The target is barstar (barnase inhibitor) from Marinobacter zhejiangensis.

Target sequence: MVMNLPPGLIKISSSQFEDVQWKEYLSEVDEIVIDGKGIVSKENIIDAIRANFPLDPPVESYNWDAISDSLWEGMDSKYRDTVVVIKGGLDFLKRNDFESYKVVMDIFSDISGSSSKKVYWLFVDSD

Starting nanobody, numbered sequentially along the chain: QVQLVESGGGLVQAGASLRLSCAASGSLSDIRLIIMGWYRQAPGKQRELVAAIPAGDGTINYADSVKGRFTISRDRAKNMVYLQMNSLKPEDTAVYYCNFFYKRDNYLYISWGQGTQVTVSS

Computed backbone of the complex, before any changes:
Amino acid sequence: MVMNLPPGLIKISSSQFEDVQWKEYLSEVDEIVIDGKGIVSKENIIDAIRANFPLDPPVESYNWDAISDSLWEGMDSKYRDTVVVIKGGLDFLKRNDFESYKVVMDIFSDISGSSSKKVYWLFVDSD
Amino acid sequence: QVQLVESGGGLVQAGASLRLSCAASGSLSDIRLIIMGWYRQAPGKQRELVAAIPAGDGTINYADSVKGRFTISRDRAKNMVYLQMNSLKPEDTAVYYCNFFYKRDNYLYISWGQGTQVTVSS
Repeated sequence: MVMNLPPGLIKISSSQFEDVQWKEYLSEVDEIVIDGKGIVSKENIIDAIRANFPLDPPVESYNWDAISDSLWEGMDSKYRDTVVVIKGGLDFLKRNDFESYKVVMDIFSDISGSSSKKVYWLFVDSD
Repeated sequence: QVQLVESGGGLVQAGASLRLSCAASGSLSDIRLIIMGWYRQAPGKQRELVAAIPAGDGTINYADSVKGRFTISRDRAKNMVYLQMNSLKPEDTAVYYCNFFYKRDNYLYISWGQGTQVTVSS
């Protein structure tokens, strides 16, 4: 028997992440892994979104509205629930480009709030 | 930030009862509890869920091996979670851990206690 983890924004420590017990709270999910330590700007986070997520339609610009709509549609189209593991979280983005951090966190939160498929944003703290 | 301490473990004979307690402390004023639970880990085995209670609406869940014998409950005022364990069997021997899932600033966090030993002799 497993408890269901509520979808949304989740913070865990590196030690909690390495202790595989957190996976017992999730049933069959697709996994997307991002190295957040290299993400310090709007361009960096948008590049990471384009490289790692299903976008519908593909987006070549750095326009937040286009990225937000495309990401939402791509994630909503998936067949399974998804866990997105962001190693180091977005702490470097927060420190270096706080406005972009706020925008992208709102986008992530909105995706979890839609309800077609569950999305879990797992922010793994850097040590 | 939220720290958990289990108590109430010990050595008992088969058929006896024990009541485990889990106390939450630390920075509690700006959190919202989501789910509280008890897990156990026997030597050489993986940690397994024993019982879980949602803070709000939802179903209390029990492992099949403990249904009818164990009861999870909470005291909201004291930030306490309890596990009443009746009709104990040697198979219930394990370290028992509590955990809390809670939200702060729109993030979900997980805290674990250090565990309390329960030993049931035949």

All structures and effects here are computed rather than measured, with each outcome drawn from a comparison of predicted interfaces.

The first variant makes the change L108I in the binder's CDR3. Leu108 packs against target Pro6 and Ile10, and its backbone hydrogen-bonds to that of target Leu9 and Lys11. The model says L108I strengthens the interface, so this variant becomes the parent sequence. Ile108 keeps the same contacts, which leaves the gain unexplained, though a beta-branched residue may suit a backbone paired with a target strand.

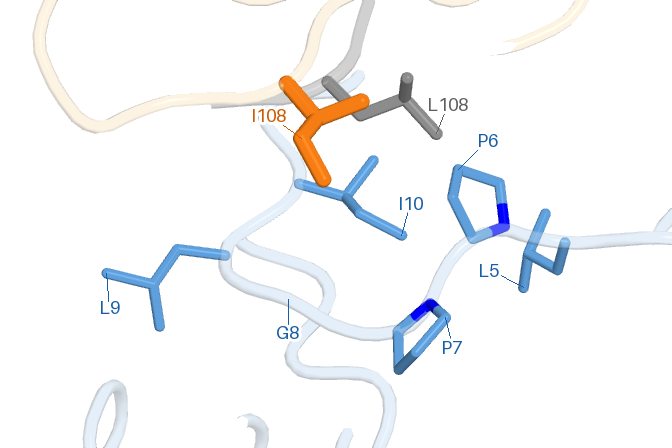
L108I near target Pro6, Leu9 and Ile10, with the old side chain gray, the new one orange and target residues blue. Throughout, dashed lines are the polar contacts of just the one model drawn; the description keeps to bonds found in a majority of the models.

Next door, Y107D replaces a CDR3 tyrosine that lies against target Leu9, Lys11, Met105 and Phe123 and hydrogen-bonds to target Tyr101. As I read the prediction, Y107D is a large loss for binding, and the parent sequence stays. The model cannot place the variant with confidence. A short, charged aspartate probably cannot cover this largely hydrophobic patch.

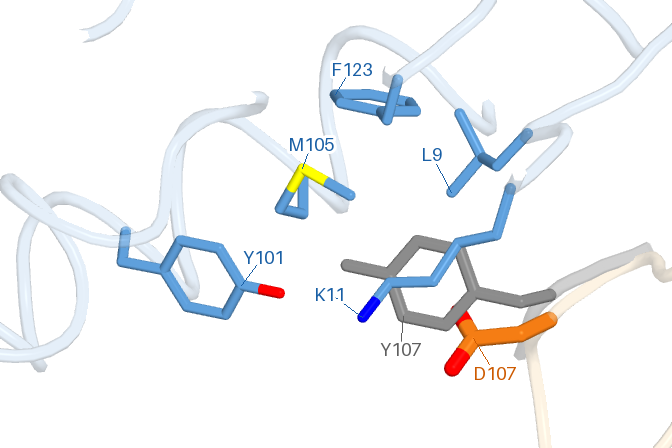
Y107D laid onto the parent's pose, beside target Leu9, Lys11, Tyr101, Met105 and Phe123.

F101H and Y107V come together in CDR3. The binder's Phe101 rests on target Met3, Leu5 and Pro6, while Tyr107 covers the patch just described. The computed verdict is that the pair destabilizes binding, and it is dropped. His101 keeps Met3 and Leu5 but loses Pro6, and Val107 reaches only Leu9. Reduced hydrophobic coverage is a likely cause, though either change could be responsible.

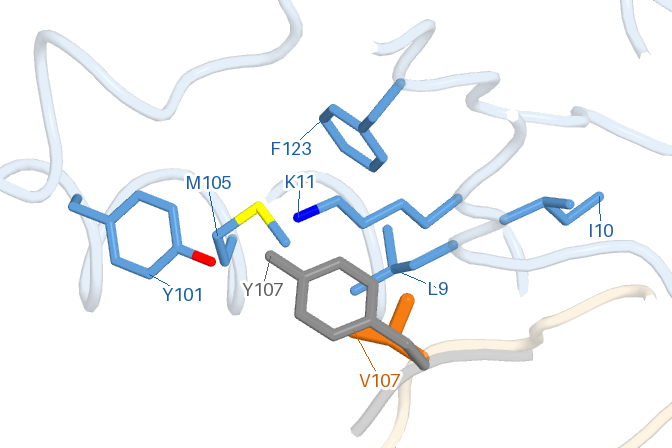
Y107V with target Leu9, Lys11, Tyr101, Met105 and Phe123.

Another variant pairs Y107F with Y109K. Both CDR3 tyrosines touch target Lys11, and Tyr107 also donates or accepts the hydrogen bond with target Tyr101. For this binder, the pair is predicted to hinder binding severely, and neither change is kept. No reliable pose emerges. Phenylalanine lacks the hydroxyl, and lysine would bring a positive charge near Lys11, but the two effects cannot be separated.

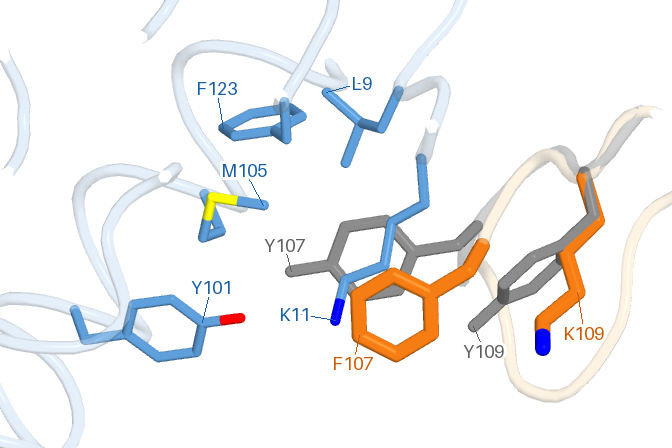
Y107F and Y109K laid onto the parent's pose, near target Leu9, Lys11, Tyr101 and Met105.

Y109G on its own removes the side chain that leans on target Lys11. Within the binder, this change sharply decreases predicted affinity, so Tyr109 stays. The binder's placement becomes uncertain. The ring probably matters as a surface for the lysine's long side chain, and glycine may also loosen the backbone beside the strand pairing.

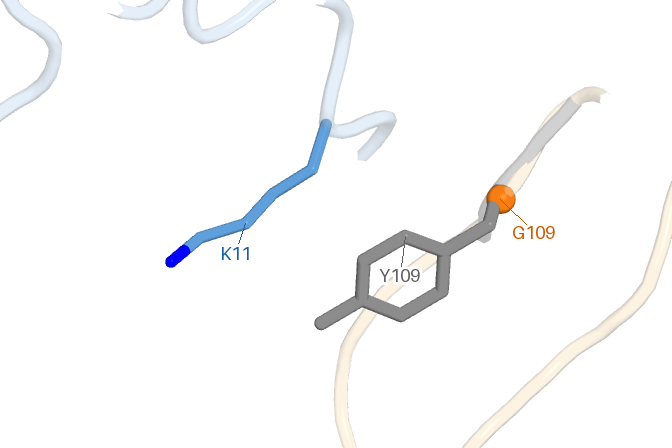
Y109G laid onto the parent's pose, beside target Lys11.

Y107H puts a different ring in place of the tyrosine spanning target Leu9, Lys11, Tyr101, Met105 and Phe123. Modelled target engagement is greatly reduced relative to the parent sequence, which is retained. There is no dependable pose to inspect. Histidine is smaller and more polar, suggesting that a ring alone does not satisfy this patch.

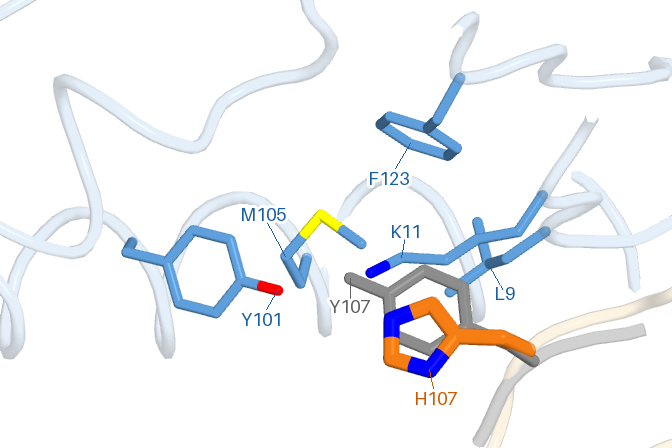
Y107H laid onto the parent's pose, beside target Leu9, Lys11, Tyr101, Met105 and Phe123.

L33I in CDR1 and P54S in CDR2 alter two residues with no steady target contact. The model says the pair strengthens the interface, and both changes enter the parent sequence. Ile33 still has no stable partner, but Ser54 meets target Met3 and the pose shifts. The binder's Ile35 now packs on target Met3 and Tyr25, and its framework Tyr39 hydrogen-bonds to Tyr25. Meanwhile, binder Tyr39 and Phe101 lose target Met3, and binder Leu49 loses target Met1. Removing proline may let CDR2 settle differently, although neither change is tested alone.

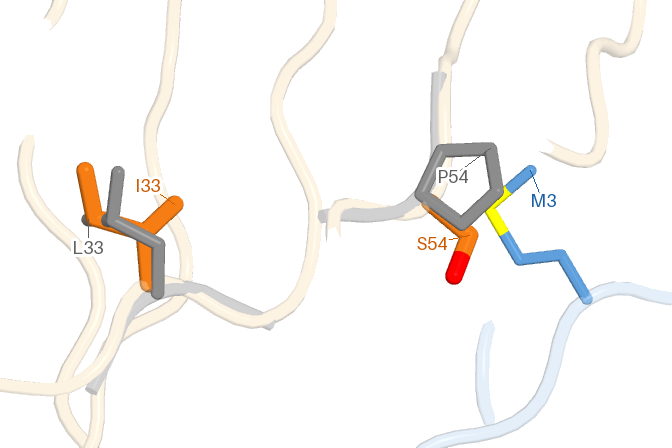
P54S and L33I with target Met3, the old binder laid onto the new pose.

D57S and I60T both sit in CDR2, where Asp57 has no lasting contact and Ile60 only grazes target Met3. I read this pair as a predicted gain for binding, and it is carried forward. Ser57 and Thr60 engage the target no more than their predecessors, and binder Ser54 and Thr59 stop packing on Met3. The contacts do not explain the improvement. Shedding a negative charge near an acidic target is one possibility.

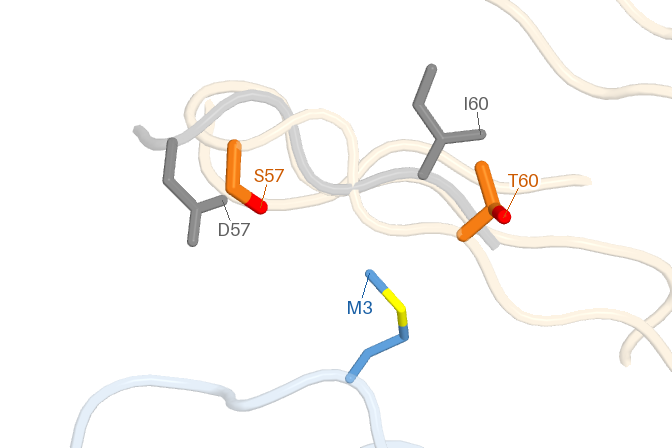
I60T and D57S with target Met3.

The next variant combines I34Y and T60M. In CDR1, Ile34 sits against target Pro6, while Thr60 brushes target Met3. The computed verdict is neutral for binding, so the parent sequence is unchanged. Tyr34 still meets Pro6, Met60 skims target Met1 and Met3, and binder Asn106 loses a hydrogen bond to target Ser109. The larger side chains seem to fit without adding useful packing.

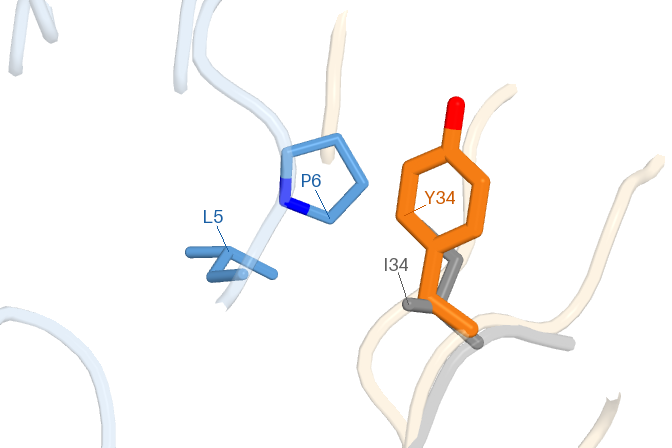
I34Y with target Leu5 and Pro6.

K103L accompanies I108L, a return to the starting residue. In CDR3, Lys103 has no consistent partner, while Ile108 pairs with the target strand and packs on target Ile10. For this binder, the combination is predicted to be binding-neutral, and it is not adopted. Leu103 likewise finds no steady contact, and Leu108 keeps its predecessor's contacts and adds target Leu5. Binder Ile110 gains packing on target Gln16, but Ile35 loses target Leu5 and Phe101 loses target Trp22. These shifts may cancel, so isoleucine's earlier advantage could depend on context.

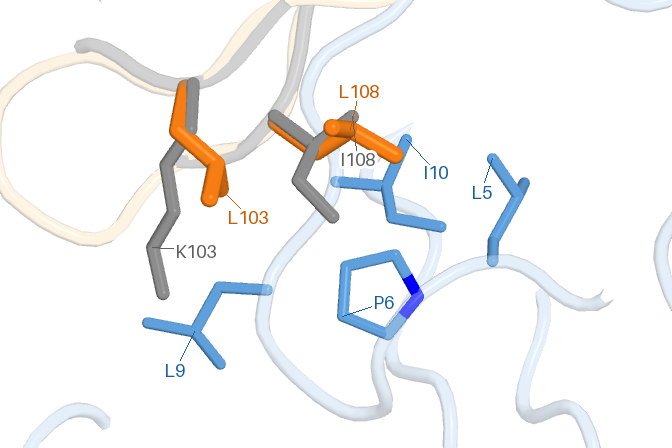
I108L and K103L with target Leu5, Pro6, Leu9 and Ile10.

A52S and Y109R replace a CDR2 alanine nestled against target Met3 and the tyrosine lying on target Lys11. Within the binder, these changes greatly decrease predicted affinity and are discarded. The binder adopts a different pose, with Ser52 hydrogen-bonded to target Gln16 and Arg109 in a salt bridge with target Asp81. These new polar contacts apparently do not make up for the original arrangement. Arginine near Lys11 is a plausible culprit, but serine may contribute.

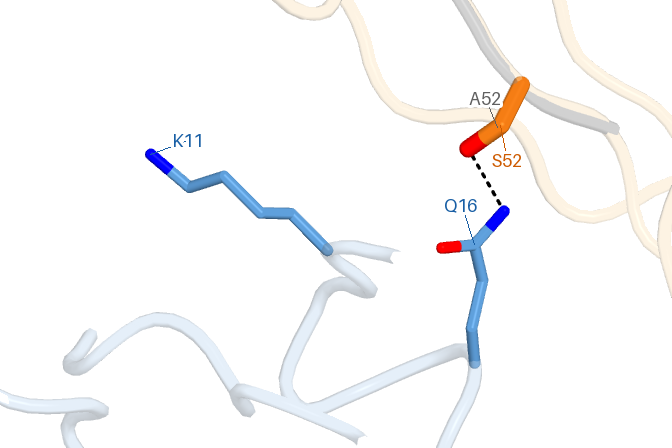
A52S with target Lys11 and Gln16, the old binder laid onto the new pose.

I35A is tried alongside I108L. In CDR1, Ile35 fits against target Met3, Leu5 and Tyr25, while Ile108 lies along the target strand. Modelled engagement falls far below that of the parent sequence, which stands. Ala35 scarcely reaches Met3, whereas Leu108 keeps the strand pairing and packs on target Pro6 and Ile10. The pose shifts, and although binder Phe101 and Tyr107 each gain a partner, Ile34 loses target Pro6 and Tyr39 loses target Val20 and Gln21. Since leucine at 108 is tolerated elsewhere, lost bulk at 35 is the likelier cause.

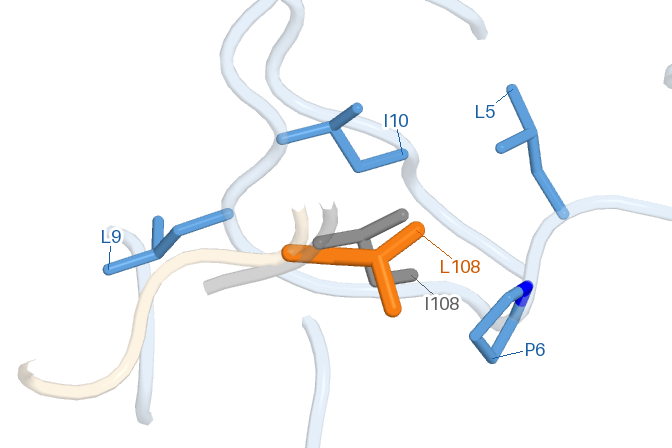
I108L with target Leu5, Pro6, Leu9 and Ile10.

F101I and N106D both fall in CDR3. Phe101 now packs among target Leu5, Trp22 and Tyr25, and Asn106 hydrogen-bonds to target Ser109. The model says the pair weakens the interface, so it is set aside. Ile101 touches Leu5 and Pro6 but neither aromatic residue, and Asp106 merely brushes target Leu9. The pose moves, creating a few contacts elsewhere but costing binder Ile34 and Ile35 their hold on target Met3, Leu5 and Pro6. Lost aromatic packing could explain this, as could the added charge.

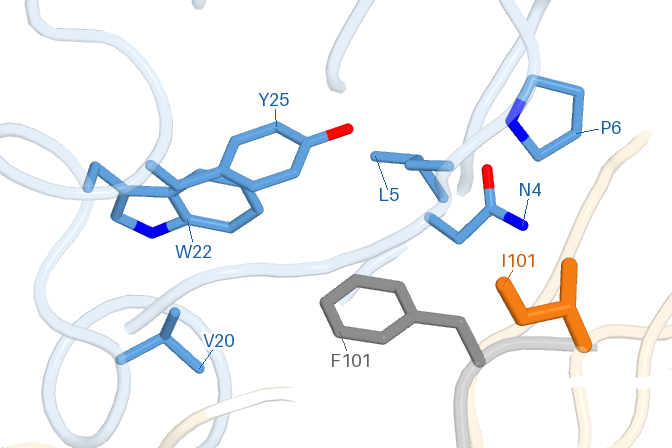
F101I with target Leu5, Pro6, Trp22 and Tyr25.

F101R with I108L alters the same phenylalanine, bedded among target Leu5, Trp22 and Tyr25, and the isoleucine on target Ile10. As I see it, the prediction is a large loss for binding, and the parent sequence holds. The model finds no convincing placement. Given that leucine can work at 108, burying arginine's charge in a hydrophobic site is the more probable problem.

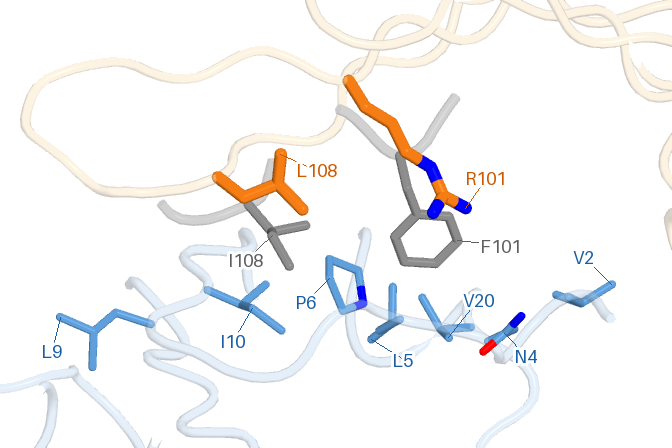
I108L and F101R near target Leu5, Pro6, Leu9, Ile10 and Val20.

S54N is paired with Y107I. Ser54 lightly touches target Met3, and Tyr107 packs on target Leu9, Lys11 and Met105, without its earlier hydrogen bond in the current pose. The verdict from the model is neutral for binding, and the changes are not kept. Asn54 remains at the fringe, while Ile107 holds Leu9 and Lys11 but not Met105. In this background, a sizeable hydrophobic side chain seems sufficient at 107, even without a ring.

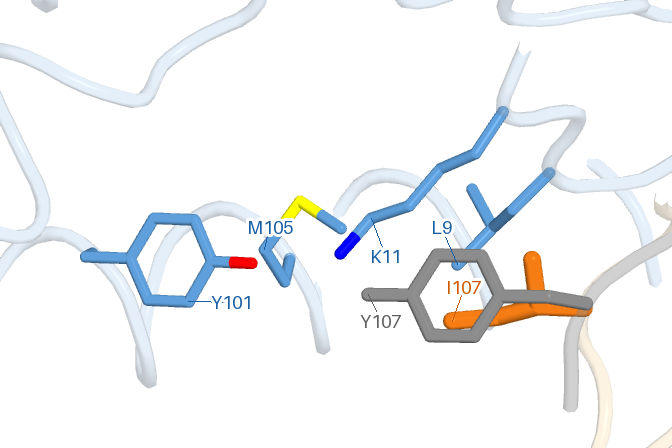
Y107I with target Leu9, Lys11, Tyr101 and Met105.

N106G removes the CDR3 side chain that hydrogen-bonds to target Ser109. For this binder, the change is predicted to leave binding about the same, and Asn106 stays. Gly106 only skims target Leu9, so the lost hydrogen bond probably contributes little.

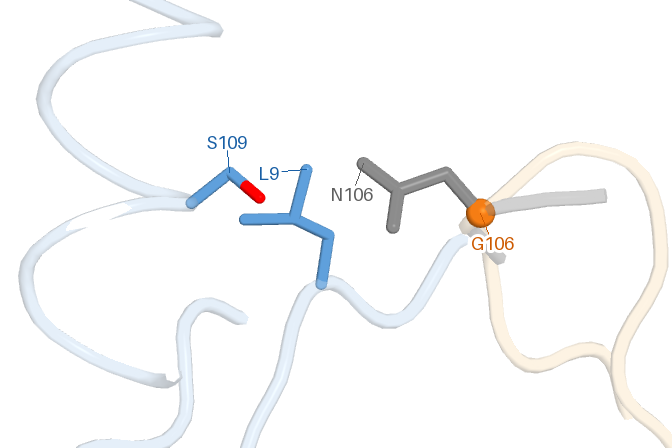
N106G with target Leu9 and Ser109.

The best design carries L33I, P54S, D57S, I60T and L108I. Its interface is modelled with confidence, and it is predicted to bind far better than the starting nanobody.

Final sequence: QVQLVESGGGLVQAGASLRLSCAASGSLSDIRIIIMGWYRQAPGKQRELVAAISAGSGTTNYADSVKGRFTISRDRAKNMVYLQMNSLKPEDTAVYYCNFFYKRDNYIYISWGQGTQVTVSS

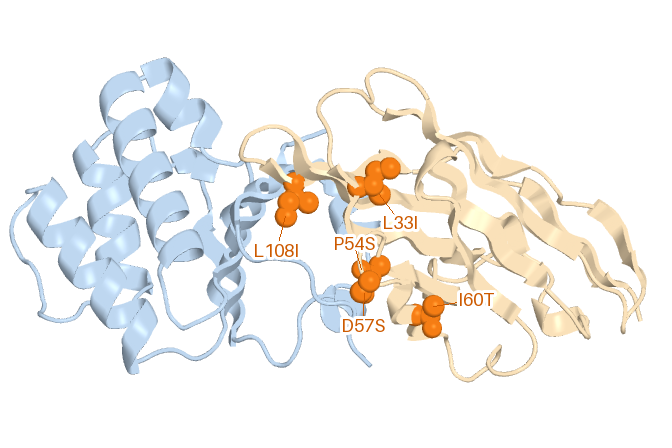
The final complex, with the target pale blue, the binder pale orange and the side chains that differ from the start as orange spheres.

Against this target, the predictions favor a CDR3 that pairs its backbone with target Leu9 and Lys11, with isoleucine at binder position 108, though leucine can serve. On either side, they favor tyrosine at 109 and a sizeable hydrophobic residue at 107, either tyrosine or, in the later background, isoleucine. They also favor Ile35 and Phe101 as a bulky, nonpolar surface against target Met3, Leu5, Trp22 and Tyr25. The final model adds polar support from the binder's framework, with Tyr39 hydrogen-bonded to target Gln21 and Tyr25 and Arg47 salt-bridged to target Asp19, although neither position is varied.

Binder positions 34, 54, 60, 103 and 106 appear more forgiving, and small polar residues at 54, 57 and 60 accompany predicted gains. The predictions argue against aspartate or histidine at 107 and glycine at 109. On the less direct evidence of paired changes, they also disfavor a positive charge at 109, alanine at 35, and histidine, isoleucine or arginine in place of Phe101.